# Antibody Fv substitutions against a Streptomyces phosphopantetheine binding protein

Target, a phosphopantetheine binding protein from an unclassified Streptomyces: MSDTPLGQVLTAASEILMREVGPEDDFFSAGGDSVAAVELVTELEKMFHTEIDLELVLTQPDFAALATVLADVSASRDR

Starting Fv, numbered sequentially along each chain: VH: EVQLVESGGGLVQPGGSLRLSCAASGFTSSSNAMTWVRQAPGKGLEWVSVIQGSGSTYYADSVKGRFTISRHNSKNTLFLQMNSLRAEDTAVYYCARHIVGRLKYVWGQGTTVTVSS VL: DIQMTQSPSSLSASVGDRVTITCRASQSVNEVLNWYQQKPGKAPKLLIFAAILLQTGAPSRFSGSGSGTDFTLTISSLQPEDFATYYCQQFNYNYPWTFGQGTKLEIK

Structure prediction before any mutation:
Amino acid sequence: MSDTPLGQVLTAASEILMREVGPEDDFFSAGGDSVAAVELVTELEKMFHTEIDLELVLTQPDFAALATVLADVSASRDR
Amino acid sequence: EVQLVESGGGLVQPGGSLRLSCAASGFTSSSNAMTWVRQAPGKGLEWVSVIQGSGSTYYADSVKGRFTISRHNSKNTLFLQMNSLRAEDTAVYYCARHIVGRLKYVWGQGTTVTVSS
Amino acid sequence: DIQMTQSPSSLSASVGDRVTITCRASQSVNEVLNWYQQKPGKAPKLLIFAAILLQTGAPSRFSGSGSGTDFTLTISSLQPEDFATYYCQQFNYNYPWTFGQGTKLEIK
Repeated sequence: MSDTPLGQVLTAASEILMREVGPEDDFFSAGGDSVAAVELVTELEKMFHTEIDLELVLTQPDFAALATVLADVSASRDR
Repeated sequence: EVQLVESGGGLVQPGGSLRLSCAASGFTSSSNAMTWVRQAPGKGLEWVSVIQGSGSTYYADSVKGRFTISRHNSKNTLFLQMNSLRAEDTAVYYCARHIVGRLKYVWGQGTTVTVSS
Repeated sequence: DIQMTQSPSSLSASVGDRVTITCRASQSVNEVLNWYQQKPGKAPKLLIFAAILLQTGAPSRFSGSGSGTDFTLTISSLQPEDFATYYCQQFNYNYPWTFGQGTKLEIK
């Protein structure tokens, strides 16, 4: 279980989608839908301790890109 | 309760510039995407630009190179700098964004830009 | 760019009718599509987020369906306040974001 932003995203996404996902997987191609996206955001908000816009999650091409933007948002909050 | 208020519209000649502002009152989050949408008289909605929570910016082709979206994070204020204005830029300009909650999306009342000789 | 085509461009209906408005994307947008309502002289209002998610506070008679390229907004029993223009919008990560041309819903 990685504490990196990417590790956290992959863990949450794998649990929500009930399958193992990798950094280059696209949320919708990996079996996600809008309902699962709401669940993923809820879990990510807990892990990153911040409000996360569902639109931000839905507009990323893969989980690596999502982890990058969440790391940037989290770092901004910490300063 | 969040309200968005646009300002900065007016009458300007072709080739001129205007700067639109969108101020939020109430709670907002810097992680929200902030968007400009316009509507020419009697026409449909046209997306103009977005600034993502990450800071990334994107533009419609019709305005790329002429318009610049920006924000003041500390003041929750969105801007649209419009240069080299053309008659076809005449429209009501709305700002819009998600506010608190994943399914709460708010539009301002709009500000009118008229580009005419 | 992803083109969004709405059908019909306008329609007339009576209070109590079931109304269906469609939106077709020129390429897949998955479920990344919103529906908005706009009354004359007013700003648009979000009804449906991401194809199927009813906006908080929107009446339950509105529902959305579809995925990929074909999307539907349904009003199960039309009310007097529902006469408006309806727009779909895709917000896929392949910019730019685009709106459909709108569907004007008029009283019969």

All structures and binding changes below came from computational predictions of the interface, and none was measured.

## Heavy-chain Y105→N and light-chain L53→M

Heavy-chain Y105, in CDR-H3, grazed target E55, and light-chain L53, in CDR-L2, rested against target S34. The substitutions left a predicted binder about as good as the starting design, which was retained.

M53 kept the S34 contact, while N105 made no lasting one. The pose shifted: heavy-chain I99 and V100 gained packing along target D53 to E55, but heavy-chain S31 and A33 lost hydrogen bonds. These changes may have cancelled out.

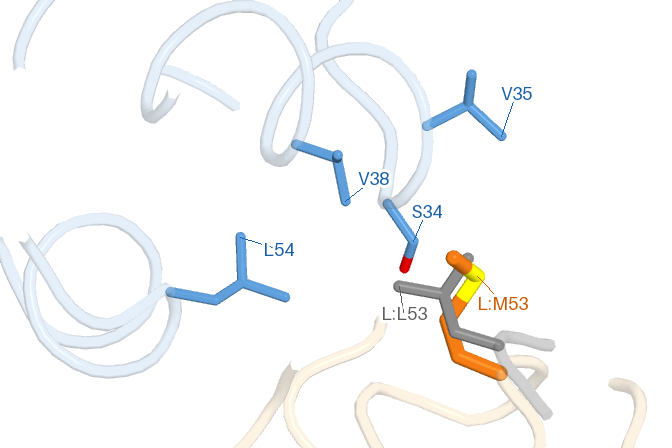
Light-chain L53→M near target S34, V35, V38 and L54, with the old side chain gray, the new one orange and target residues blue. These views use one predicted model apiece and draw its polar contacts as dashes; the description keeps to bonds found in a majority of the models.

## Light-chain V32→F, F91→M and Y93→Q

Light-chain V32 lay against target F28. In CDR-L3, F91 covered target E55, L58 and T59, and Y93 met T59 and P61. After the substitutions, the Fv was predicted to hold the target far more loosely than the starting design did.

No reliable pose emerged. Removing two aromatic rings or crowding F28 could each have been responsible.

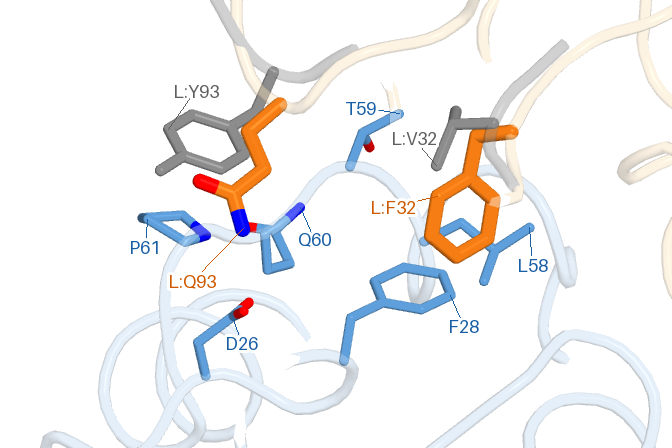
Light-chain V32→F and Y93→Q, overlaid on the earlier pose, near target D26, F28, L58, T59, Q60 and P61.

## Light-chain F49→R

Light-chain F49, a framework residue, packed against target L54, E55 and L58. If this substitution were made, binding would probably be severely compromised.

The mutant had no dependable pose. Although arginine could in principle pair with E55, a flexible, charged side chain was probably a poor substitute for a ring against two leucines.

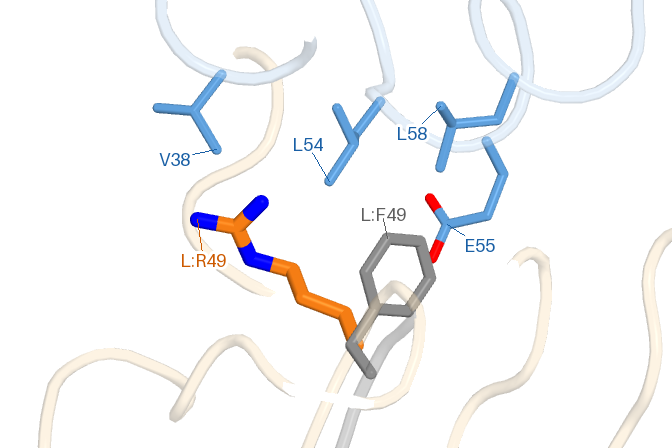
Light-chain F49→R near target V38, L54, E55 and L58.

## Heavy-chain F27→Y and S29→D, light-chain F91→Q

Heavy-chain F27 and S29, in CDR-H1, only brushed target E51, whereas light-chain F91 sat on target E55, L58 and T59. The combination was computed to be highly unfavorable for binding.

The complex could not be modelled with confidence. Glutamine may have served L58 poorly, and D29 may have repelled E51, but the effects could not be separated.

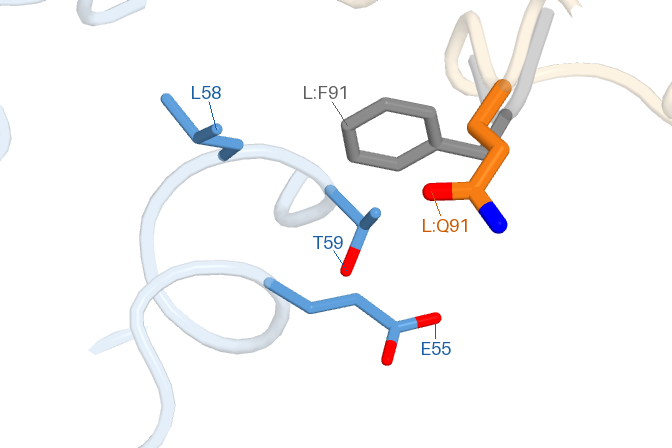
Light-chain F91→Q near target E55, L58 and T59.

## Heavy-chain F27→G, light-chain A50→S and Y93→H

Heavy-chain F27 skimmed target E51, the backbone of light-chain A50 hydrogen-bonded to target S34, and light-chain Y93 touched target T59 and P61. There was reason to expect binding neither stronger nor weaker, and the starting design stayed.

S50 added a side-chain hydrogen bond to S34, H93 contacted T59, Q60 and P61, and G27 had no persistent contact. Histidine seemed an adequate replacement ring, though the extra contacts brought no net benefit.

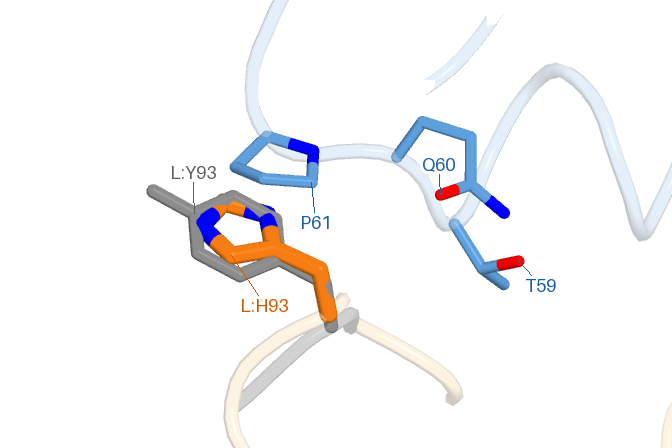
Light-chain Y93→H near target T59, Q60 and P61.

## Heavy-chain H98→R and light-chain F49→Y

Heavy-chain H98, in CDR-H3, packed against target D53 and hydrogen-bonded to it. Light-chain F49 lay across target L54, E55 and L58. The pair left a much weaker predicted binder.

No credible pose was found. The added hydroxyl may have fitted badly beside the leucines, or arginine may have been too long for position 98.

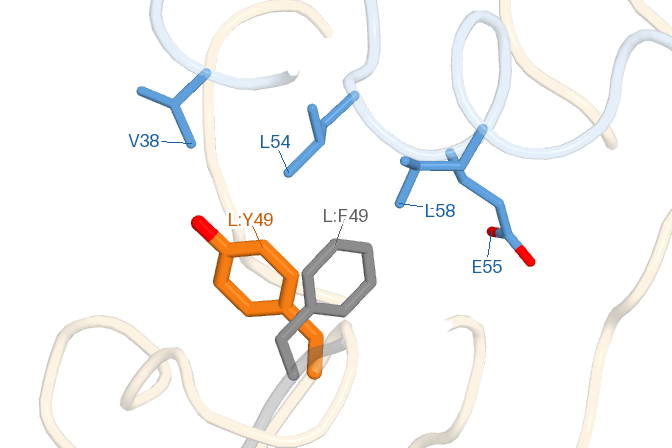
Light-chain F49→Y near target V38, L54, E55 and L58.

## Heavy-chain F27→I, light-chain N30→Q and L53→R

Heavy-chain F27 was at the edge of target E51, while light-chain N30 and L53 leaned on target F28 and S34, respectively. Afterwards, the modelled hold on the target was far looser than that of the starting design.

Without a trustworthy pose, the cause stayed unclear. Positions 27 and 53 had tolerated other changes, which tentatively pointed to the longer Q30 or the specific charge of R53.

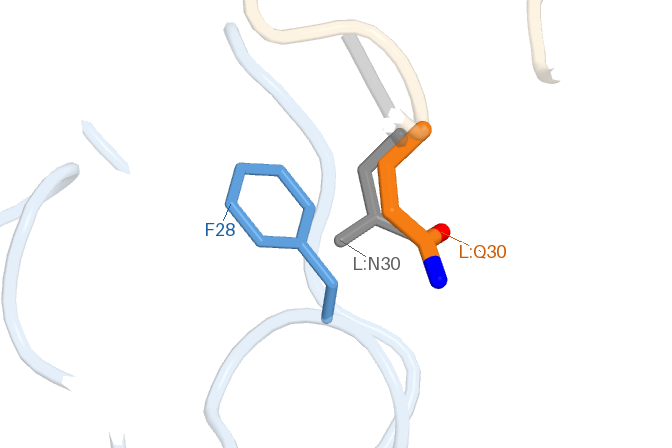
Light-chain N30→Q, overlaid on the earlier pose, near target F28.

## Heavy-chain R102→F and light-chain F91→Y

Heavy-chain R102, in CDR-H3, had no stable target contact, and light-chain F91 packed against target E55, L58 and T59. With these substitutions, binding would be expected to suffer greatly.

The pose was again uncertain. Every mutant replacing F91 had fared badly, suggesting a preference for phenylalanine, although each carried other substitutions too.

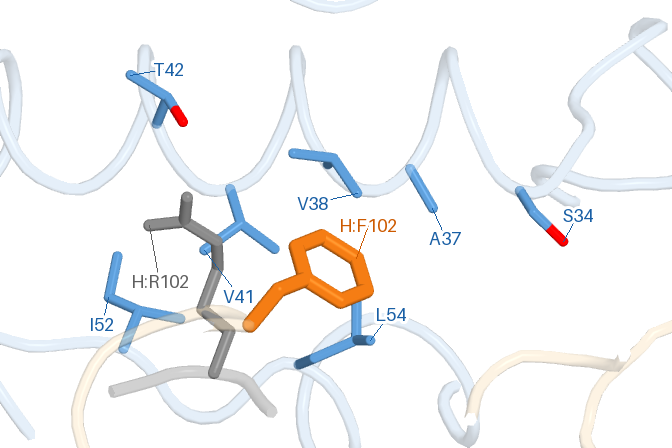
Heavy-chain R102→F near target S34, A37, V38, V41, T42, I52 and L54.

## Light-chain F49→W

Light-chain F49 contacted target L54, E55 and L58. Tryptophan here was predicted to be very unfavorable for binding.

No convincing pose formed. Because this substitution stood alone, it suggested that aromatic character was insufficient and that the site needed the size and shape of phenylalanine.

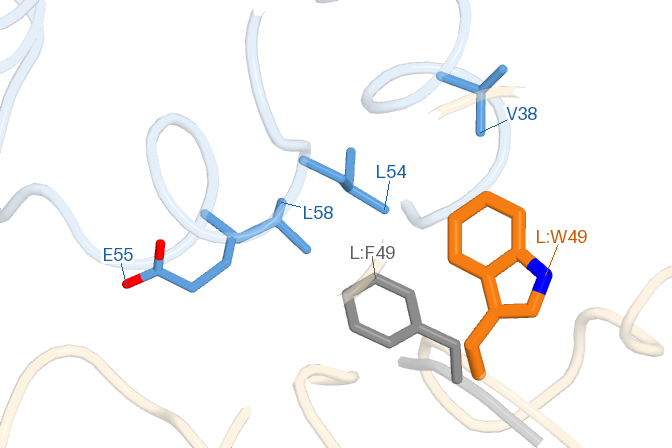
Light-chain F49→W near target V38, L54, E55 and L58.

## Heavy-chain A33→S and R102→D

Heavy-chain A33, in CDR-H1, hydrogen-bonded to target D53 through its backbone, and R102 made no consistent contact. There was reason to expect stronger binding, and this mutant became the best design so far.

S33 kept the backbone bond and added side-chain hydrogen bonds to target D53 and E55. Heavy-chain Q52 also gained packing against target L56. A small hydroxyl plausibly suited the two carboxylates, although an indirect contribution from D102, which stayed out of contact, remained possible.

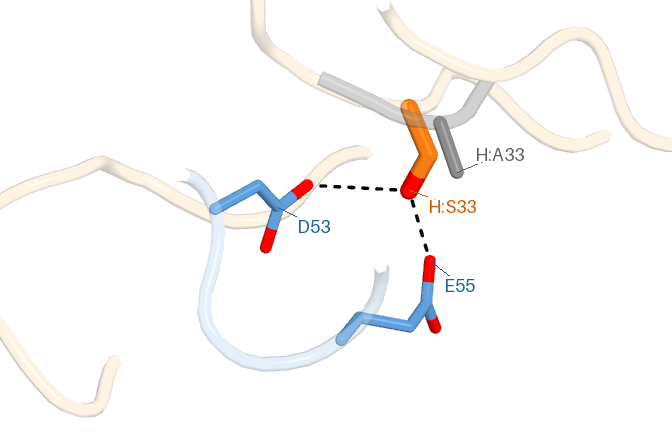
Heavy-chain A33→S near target D53 and E55.

## Heavy-chain S31→E and light-chain F49→W

Heavy-chain S31 hydrogen-bonded to the backbone of target E51, and light-chain F49 rested on target L54, E55 and L58. The substitutions left a far weaker predicted binder than the best design so far.

The pose moved. E31 packed against target V73 without the hydrogen bond, and W49 no longer reached L58. Tryptophan had already been damaging alone, so the cost of a glutamate near E51 was uncertain.

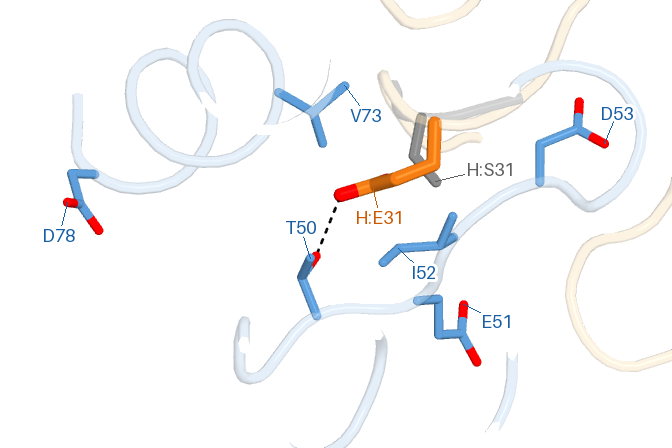
Heavy-chain S31→E near target T50, E51, I52, D53, V73 and D78.

## Heavy-chain H98→F, light-chain E31→M and N92→T

Heavy-chain H98 touched and hydrogen-bonded to target D53. Light-chain E31, in CDR-L1, packed against target D33 and hydrogen-bonded to S34, while light-chain N92 had no steady partner. After the substitutions, the Fv was predicted to grip more tightly than the best design so far, and all three were carried forward.

F98 packed against target D53 and L54, M31 spanned target F28, D33 and S34, and T92 remained unengaged. Heavy-chain V100 gained target I52, while light-chain F91 lost T59. Nonpolar packing, and removal of a negative charge beside D33, may have outweighed the lost hydrogen bonds, but no substitution was tested alone.

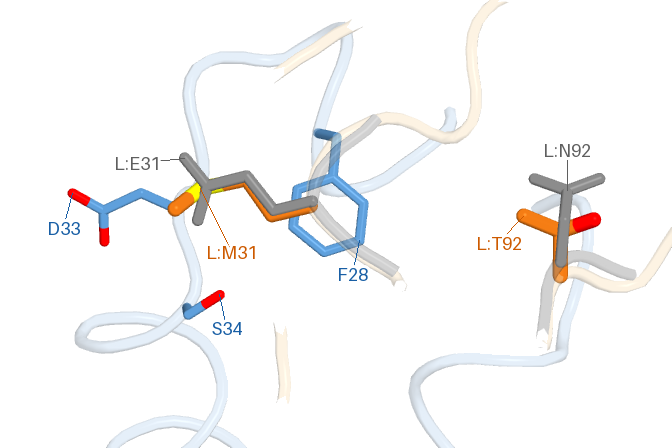
Light-chain E31→M and N92→T near target F28, D33 and S34.

## Heavy-chain V100→S

Heavy-chain V100, in CDR-H3, packed against target I52 and D53. If serine replaced it, binding would probably improve, so this mutant became the best design so far.

S100 kept the D53 contact and hydrogen-bonded to the backbone of target L54. Heavy-chain F98 moved from L54 to E55, and heavy-chain S33 lost its side-chain bond to D53. The new backbone bond, which valine's side chain could not form, likely contributed to the gain.

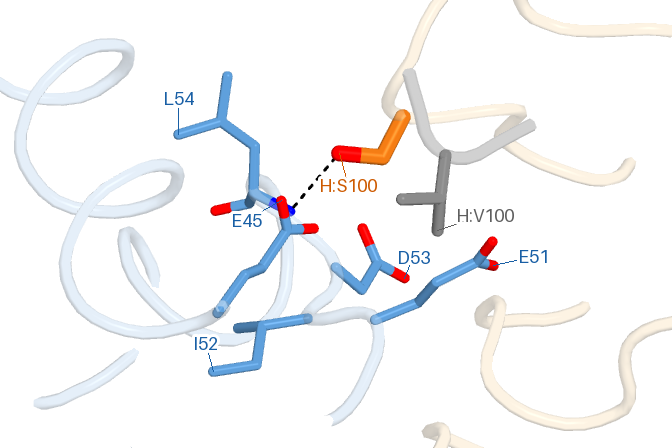
Heavy-chain V100→S near target E45, E51, I52, D53 and L54.

## Heavy-chain S31→N and S100→A, light-chain Y93→V

Heavy-chain S31 now only grazed target E51 and D53, heavy-chain S100 touched D53 and bonded to the L54 backbone, and light-chain Y93 lay on target Q60 and P61. The set was computed to be strongly unfavorable for binding.

N31 hydrogen-bonded to target T50 and the E51 backbone and touched V73, while V93 contacted target T59 to P61. A100 lost the hydrogen bond and merely brushed E51 and I52. That loss, or the missing ring at 93, may have outweighed the new contacts.

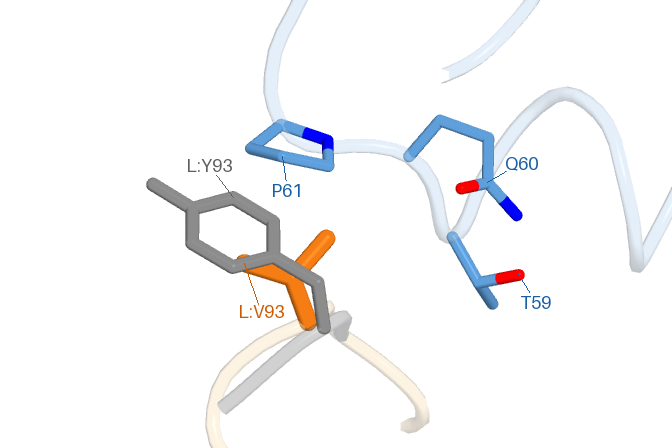
Light-chain Y93→V near target T59, Q60 and P61.

## Heavy-chain S31→G and light-chain A50→P

Heavy-chain S31 lightly touched target E51 and D53, and the backbone of light-chain A50 bonded to target S34. There was reason to expect much weaker binding from this pair.

P50 kept that bond and packed against target S34 and L58, while G31 skimmed D53. Heavy-chain N32 and Q52 gained hydrogen bonds, but heavy-chain S100 lost both its contacts. Glycine and proline alter backbone flexibility and may have disturbed the loops, though the contacts did not clearly explain so large a drop.

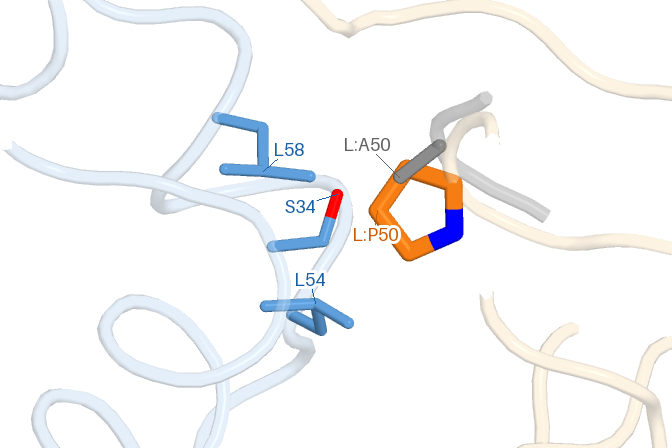
Light-chain A50→P near target S34, L54 and L58.

## Heavy-chain S31→N and S100→I

Heavy-chain S31 made glancing contact with target E51 and D53, and S100 packed against D53 and bonded to the L54 backbone. The substitutions left an about equally good predicted binder, and the best design so far was unchanged.

N31 bonded to target T50 and the E51 backbone, and I100 packed along target E51 to D53. These contacts may have compensated for the lost serine bond. N31 was therefore unlikely to have caused the earlier drop with A100 and V93 by itself.

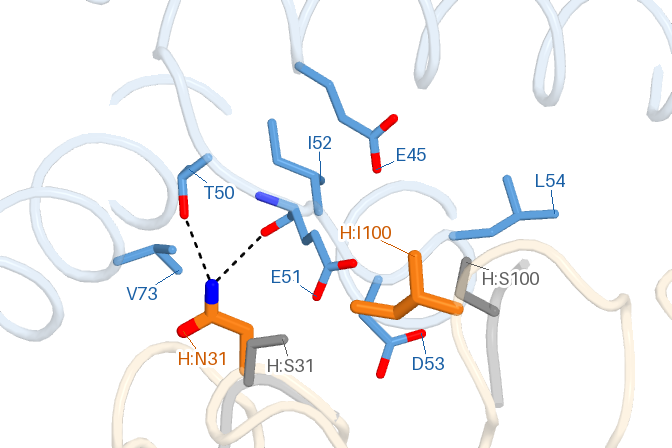
Heavy-chain S100→I and S31→N near target E45, T50, E51, I52, D53, L54 and V73.

## The overall best design

The best design carried heavy-chain A33→S, H98→F, V100→S and R102→D, with light-chain E31→M and N92→T. It had a confidently modelled interface and was predicted to bind far better than the starting design.

Its sequence: VH: EVQLVESGGGLVQPGGSLRLSCAASGFTSSSNSMTWVRQAPGKGLEWVSVIQGSGSTYYADSVKGRFTISRHNSKNTLFLQMNSLRAEDTAVYYCARFISGDLKYVWGQGTTVTVSS VL: DIQMTQSPSSLSASVGDRVTITCRASQSVNMVLNWYQQKPGKAPKLLIFAAILLQTGAPSRFSGSGSGTDFTLTISSLQPEDFATYYCQQFTYNYPWTFGQGTKLEIK

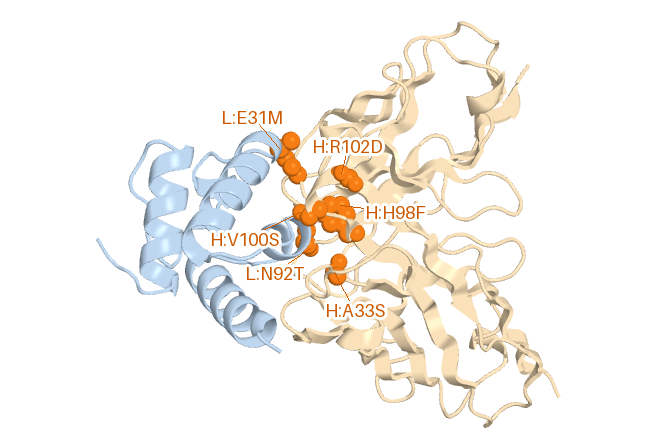
The whole final complex, with the target pale blue, the Fv pale orange and side chains that differ from the start as orange spheres.

## What the predictions favored for this target

The interface centered on target D53 to T59. The predictions favored phenylalanine at light-chain 49 and, less conclusively, 91, covering E55 and L58, with light-chain W97 also against E55. The heavy chain supplied neutral hydrogen-bonding groups: S33 to D53 and E55, Y105 to E55, Q52 to T59 and S100 to the L54 backbone. Heavy-chain F98 added packing, and isoleucine was a workable alternative at 100 alongside N31.

At target F28, D33 and S34, the favored design used uncharged light-chain N30, M31 and V32, with the A50 backbone bonded to S34. Near target Q60 and P61, a ring at light-chain 93, tyrosine or histidine, appeared suitable.

The clearest thing to avoid was replacing light-chain F49, even with a larger aromatic. On evidence from combined substitutions only, the predictions also argued against changing light-chain F91, placing proline at light-chain 50 or alanine at heavy-chain 100, and adding acidic residues near target E51.